A protein surface that mixes greasy side chains with charged ones and with backbone polar groups makes conflicting demands: a binder must cover the first without burying the others unpartnered. The bacterial DUF493 domain-containing protein poses this problem where a helix bearing valine, leucine, lysine and glutamate lies near a β-strand. The binder considered here is a nanobody. Every structure and every effect on binding described below is a computational prediction, and none has been measured.

The target sequence is: MDEKKLNQLKAVLDETMEWPSPYVFKFIVPVDQKESLIALVGDADVSFRPSKKGNYMSITVKKHLQSSEDVITIYLRVSSIEGIISL

The starting nanobody is: QVQLVESGGGSVQAGGSLRLSCAASGRWTAQMLPAWFRQAPGKERENVAVIHHHWTGGYYAESVKGRFTISRDNAKNTVYLQMNSLKPEDTAVYYCAAGAPTYGWDYWWGAQGYWGQGTQVTVSS

The two are predicted to dock like this:
């Protein structure tokens, strides 16, 4: 993950959002990493859509979070998944 | 669909001021926030400011802090960028945009975002 992008994102979230708040993540993962992603994001509202070729999934995670730090923590946690794209 | 129309660009001397307007129409999604971006010749497009979800003000790029102010008029569905103490390095096409503040900024303020046509700001020394 790009540390500069994460620092900028945290600053934007701190300056533009009120916390606690619902927050929506969207990820692209290899299909064989679906369960790894579910485990890493924890208790959340998760929905999936396979890619056209079927090698990847688009995953939408809705989660009620207490702070911008919680957002950054989840991005860092899921970054351990090889082939993940965080949108 | 959201439609965004910028206005207020032009030429000014260094130290001058301009106020950009972004009129919005259509429907917004819940996570979508108005923002201003700019692109100078030969450079990548960069975020200038992102408005607060409810209030005036918000996030500013370091290069414009203290000089630029983002605000809104909800009755007119319009977002403004007040640009003061302008410098030649502020010369760029300025774009109004609507997207979401996520790690994938390029995705949400790119393929999934909505953009105006851009307005030219030229600051001469």

Numbering is sequential along each chain, without an antibody scheme. Initially, the nanobody's CDR2 lies against the target helix from Ala11 to Thr16, while CDR3 reaches the target's N-terminus, strand and C-terminal Leu87. Mutations are always in the nanobody, and the residues they are said to contact belong to the target. Each variant is built from and compared with the incumbent, the best design so far.

The first variant combines Q31L in CDR1 with T102M and G104R in CDR3. Gln31 grazes Tyr23 and Val24, Thr102 hydrogen-bonds to the Leu87 backbone, and Gly104 brushes Lys5, Ser86 and Leu87. The modelled interaction gets weaker. Leu31 remains peripheral, Met102 trades its predecessor's hydrogen bond for packing on Lys26, and Arg104 rests on Leu87 close to Lys5. Repulsion between those positive charges may contribute, though no mutation is isolated.

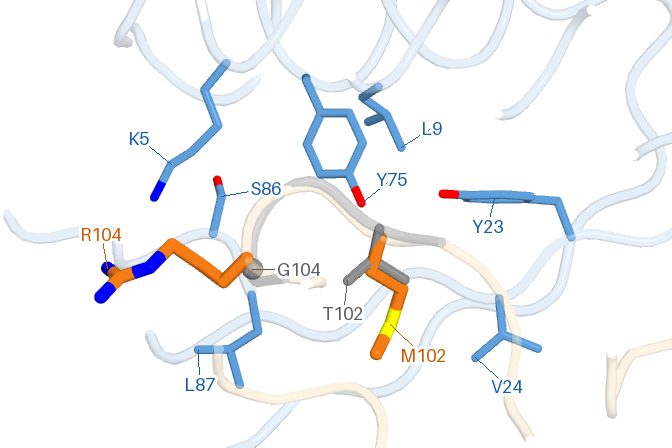
T102M and G104R near target Lys5, Val24 and Leu87, with old side chains gray, new ones orange and target residues blue. Here and below, any dashes link polar atoms that lie close in one sampled model; the text follows the consensus of the predictions, so the two can differ.

Y59N replaces a CDR2 tyrosine that covers Ala11, Val12 and Glu15 on the helix. This is expected to reduce affinity. Asn59 makes no lasting contact, and the nanobody's His53 loses its backbone hydrogen bond with Thr16. The ring probably supplies a broad packing surface that also steadies the loop.

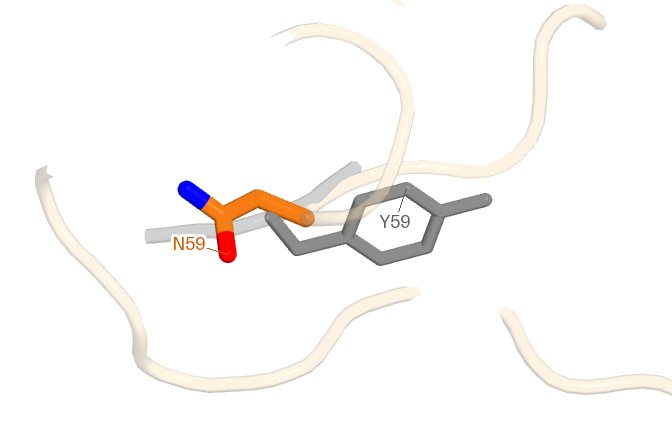
Y59N, with the old binder laid onto the new pose and no target residue near enough to draw.

In CDR1, L33F alters a leucine that only skims Thr16. The result is a predicted gain. Phe33 packs against both Thr16 and Met17, suggesting that the larger ring reaches nonpolar surface at the helix end that leucine leaves uncovered. This variant becomes the incumbent.

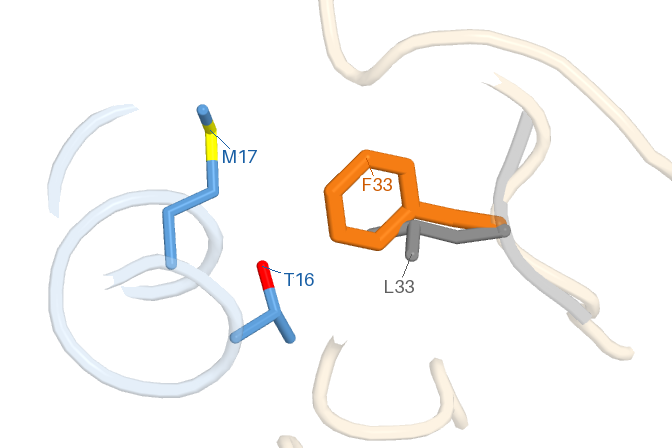
L33F beside target Thr16 and Met17.

H54L, G58L and Y59H all fall in CDR2, where His54 leans on Glu18, Gly58 is marginally in touch with Glu15, and Tyr59 covers the helix. A large loss is predicted, with no reliable binding geometry to inspect. Removing the tyrosine is a plausible cause, as is placing leucine near an acidic residue.

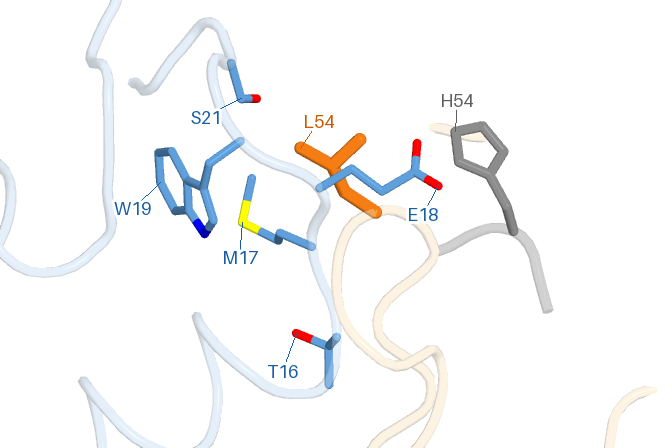
H54L near target Thr16, Met17 and Glu18, with the variant laid onto the incumbent's pose.

Another variant joins H52E in CDR2 to Y103P and Q112Y in CDR3. His52 packs on Thr16, and Gln112 grazes Leu87. Tyr103 contacts Met1, Lys5, Leu6, Tyr75 and Ser86, and hydrogen-bonds to the Asp2 backbone and, through its own backbone, to Lys5 and Tyr75. The modelled interaction gets much weaker, and the pose is uncertain. Proline lacks a backbone NH and restricts the loop, while Glu52 brings negative charge toward an acidic stretch; either might be responsible.

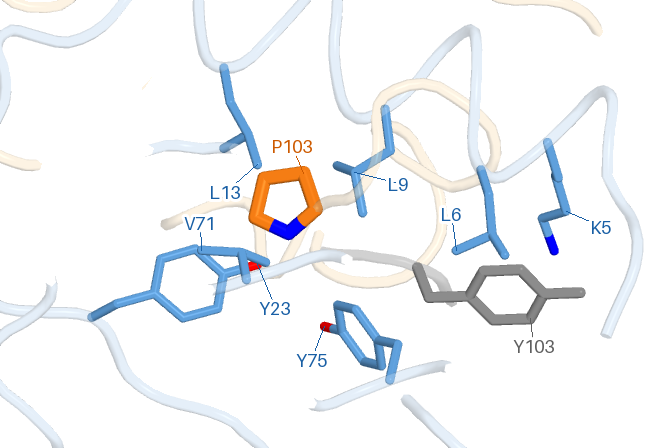
Y103P among target Lys5, Leu9, Tyr23 and Tyr75, overlaid on the incumbent's pose.

W55N, Y103V and G104W remove the CDR2 tryptophan resting on Glu18, the tyrosine lodged by the target's N-terminus, and the glycine near Leu87. Together they are predicted to be very harmful. No dependable complex emerges, although a β-branched residue followed by a bulky one could plausibly distort CDR3.

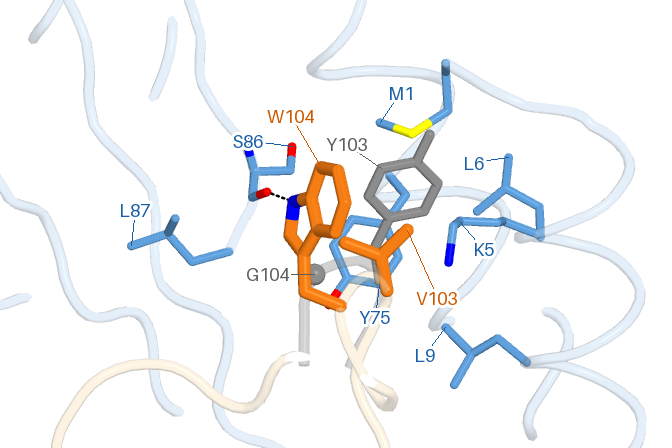
Y103V and G104W near target Met1, Lys5, Tyr75 and Leu87.

Y59K, Y103E and Y107K put charges in place of the helix-covering Tyr59, the extensively engaged Tyr103, and Tyr107, which has no steady contact in this incumbent. Affinity is expected to fall sharply. The model cannot place the nanobody with confidence, perhaps because charged groups are costly to bury against nonpolar surface.

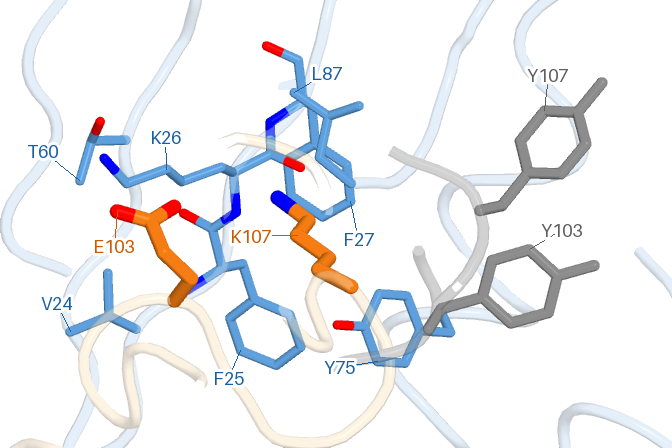
Y103E and Y107K near target Val24, Lys26, Tyr75 and Leu87, overlaid on the incumbent's pose.

H52N, T102I and Y103G change the histidine on Thr16, the threonine bonded to the Leu87 backbone, and again the tyrosine by the N-terminus. The modelled interaction gets much stronger, and the pose shifts. Asn52 packs on Thr16 and hydrogen-bonds to its backbone, while Ile102 lies against Val24 and Lys26 on the strand. The Gly103 backbone hydrogen-bonds to Tyr23, Tyr75 and the Val24 backbone, and the unchanged Gly104 now bonds to Tyr75 and the Leu87 backbone. Shedding the side chain may let the CDR3 main chain approach the strand closely, but the credit belongs to the set. All three mutations join Phe33 in the new incumbent.

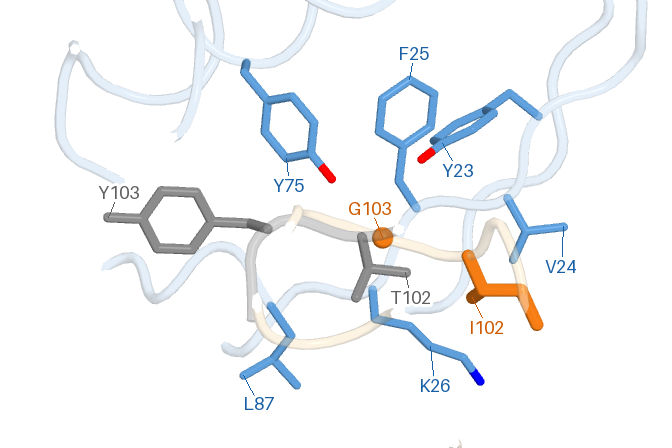
Y103G and T102I beside target Tyr23, Val24, Lys26 and Tyr75, with the old binder laid onto the new pose.

P101N concerns a CDR3 proline that now just brushes Met17 and Tyr23. The prediction is a large loss, with no trustworthy pose. Such light contacts do not account for it; the proline may instead hold the neighbouring backbone in shape.

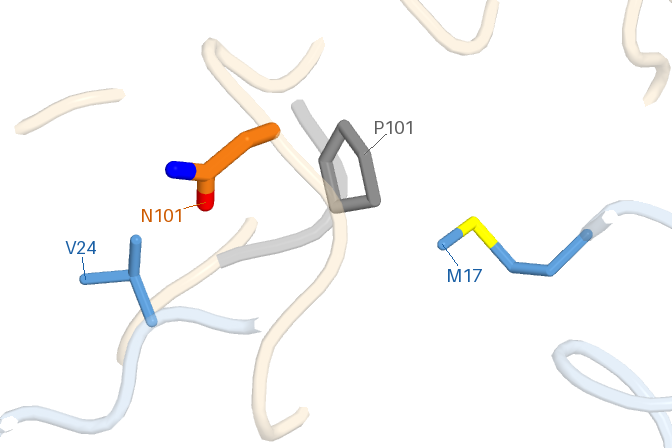
P101N near target Met17 and Val24.

In the variant carrying G58Y, Y59L and G103F, the original residues are a glycine skimming Glu15 and Thr16, the tyrosine on the helix, and the glycine bonded to the strand. The combination is expected to reduce affinity greatly, and its placement is unresolved. A ring at 103 could obstruct the close backbone approach, although the CDR2 mutations confound this reading.

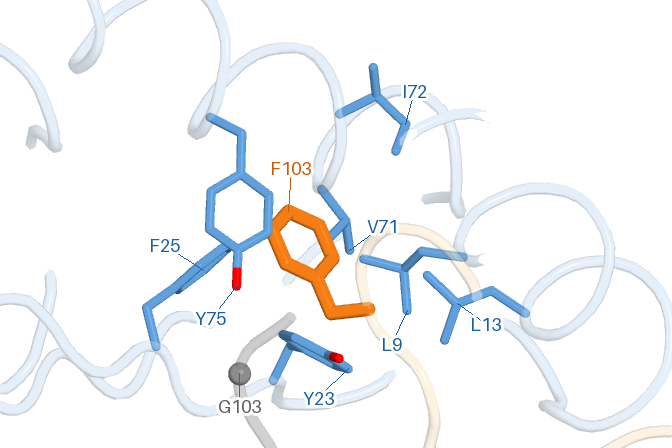
G103F among target Leu9, Tyr23, Phe25 and Tyr75, overlaid on the incumbent's pose.

Y107F removes only the hydroxyl from a CDR3 tyrosine that now packs on Lys26 and Leu87. The modelled interaction weakens drastically, and no binding mode is convincing. The contacts leave this unexplained, since the hydroxyl has no identified hydrogen-bond partner on the target.

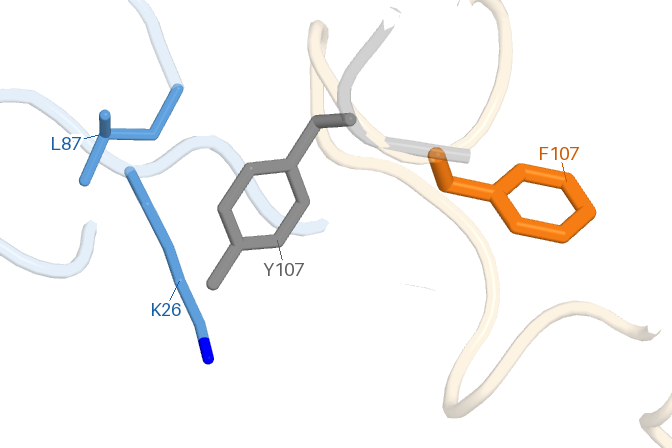
Y107F beside target Lys26 and Leu87.

F33L, G58D and Y107P replace the ring on Thr16 and Met17, the glycine near Glu15, and the ring on Lys26 and Leu87. They are predicted to be severely harmful, leaving the pose undefined. Reverting position 33 presumably surrenders its earlier gain, while aspartate may repel Glu15 and proline may bend CDR3.

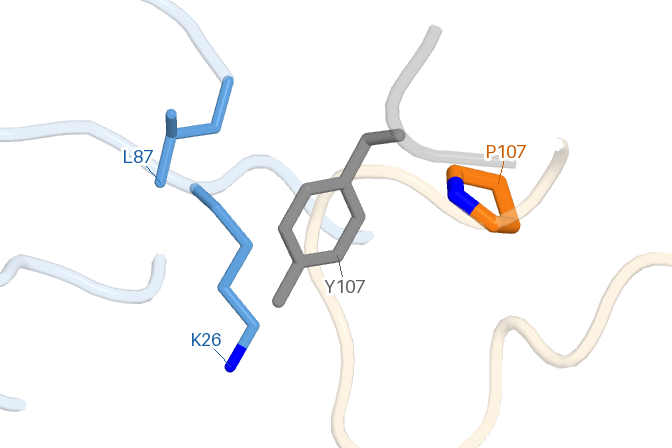
Y107P near target Lys26 and Leu87, overlaid on the incumbent's pose.

F33A, G58T and G104S alter the same phenylalanine and CDR2 glycine, along with the glycine whose backbone bonds to Tyr75 and Leu87. A steep loss is predicted. Without a reliable structure, the likely explanations are lost packing at the helix end and side chains intruding where glycine had none.

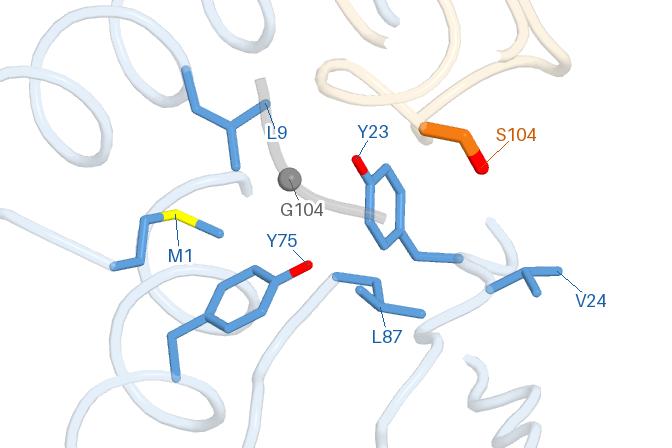
G104S near target Leu9, Tyr75 and Leu87, overlaid on the incumbent's pose.

With Y59L, I102G and G104R, the mutated residues are those covering the helix, packing on Val24 and Lys26, and bonding to Tyr75 and Leu87. Expected affinity drops markedly, and the complex is poorly determined. Disturbing the helix and strand contacts at once may leave too little to anchor the nanobody.

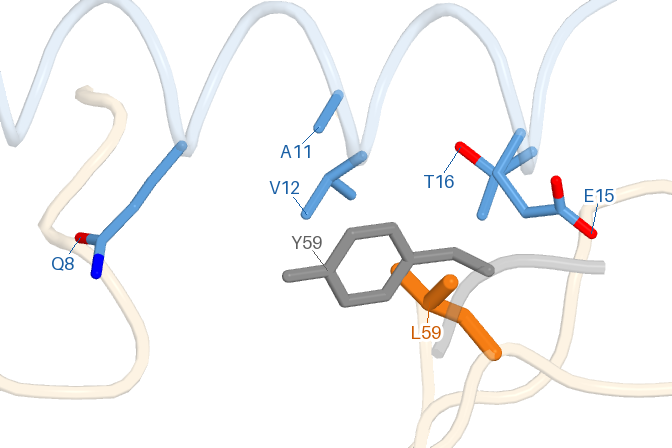
Y59L beside target Ala11, Val12 and Glu15.

G104N tests that glycine, with its backbone bonds to Tyr75 and Leu87, on its own. The mutation is predicted to be harmful. Asn104 packs on Leu87 but makes neither bond, and in the shifted pose the nanobody's Ile102 leaves Val24 and Lys26 for Tyr23. Even a modest side chain seems to disturb how this loop sits.

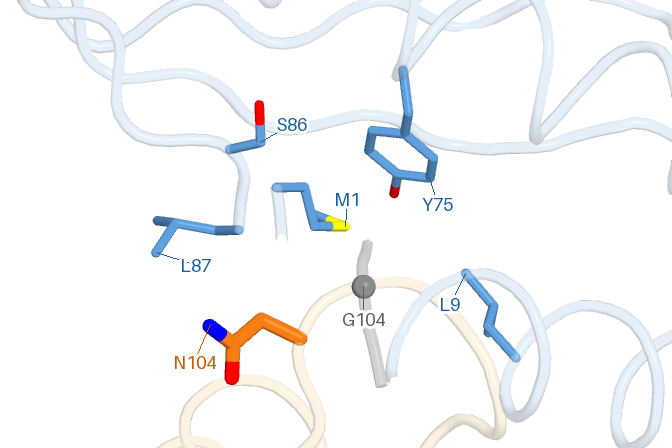
G104N near target Tyr75, Ser86 and Leu87.

F33W, Y59H and Y107E exchange the aromatic residues lying, respectively, on Thr16 and Met17, along the helix, and on Lys26 and Leu87. The modelled interaction becomes far weaker, with no credible pose. Any attraction between Glu107 and Lys26 apparently fails to offset the altered packing, though the individual effects cannot be separated.

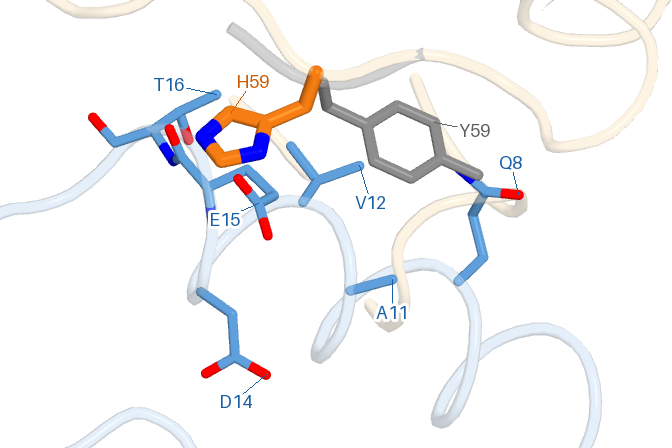
Y59H near target Ala11, Val12 and Glu15, overlaid on the incumbent's pose.

G104Y places an aromatic side chain on the glycine bonded to Tyr75 and Leu87. The outcome is a large predicted loss. Yet Tyr104 keeps those backbone bonds, packs on Met1, Lys5, Leu6, Leu9 and Tyr75, and hydrogen-bonds to the backbones of Asp2 and Leu6, occupying much the same region as Tyr103 once did. These contacts do not explain the loss; perhaps accommodating the ring costs more than its packing returns.

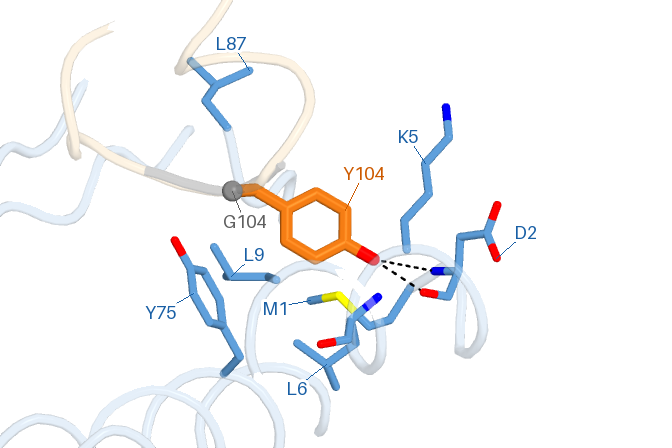
G104Y among target Met1, Lys5, Leu6, Leu9 and Tyr75.

The best design overall carries L33F, H52N, T102I and Y103G. It is predicted to bind far better than the starting nanobody, with a confidently modelled interface.

Its sequence is: QVQLVESGGGSVQAGGSLRLSCAASGRWTAQMFPAWFRQAPGKERENVAVINHHWTGGYYAESVKGRFTISRDNAKNTVYLQMNSLKPEDTAVYYCAAGAPIGGWDYWWGAQGYWGQGTQVTVSS

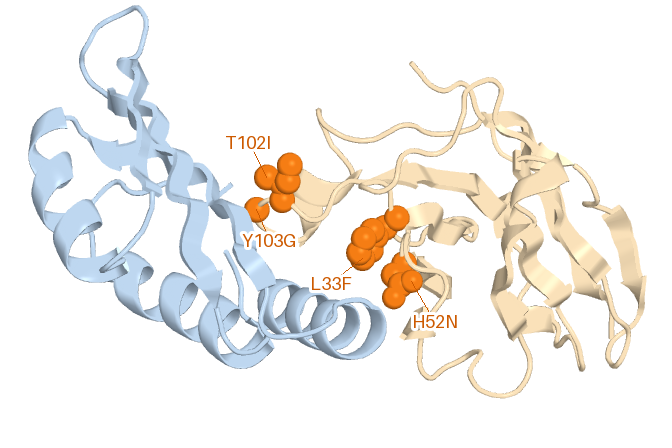
The final complex, with the target pale blue, the binder pale orange and side chains that differ from the start shown as orange spheres.

The predictions favor a binder that lays broad side chains on this target's helix and brings bare backbone to its strand. On the helix, they favor an aromatic residue at binder position 33 over Thr16 and Met17, and tyrosine at 59 over Ala11, Val12 and Glu15. The best model also uses the binder's Val50 and hydrogen-bonding Asn52 at Thr16, Trp105 and Trp108 over Leu9 and Val12, and Asp106 in a salt bridge with Lys5, although none of these is tested alone. At the strand, the favored CDR3 has proline at 101, a nonpolar residue at 102 against Val24 and Lys26, and glycines at 103 and 104, whose backbones bond to Tyr23, Val24, Tyr75 and Leu87. Position 107 favors tyrosine, even over phenylalanine, against Lys26 and Leu87. The predictions argue against adding side chains to the glycine pair, replacing Pro101 or either of those tyrosines and, more tentatively, placing like charges near the target's Lys5 or Glu15.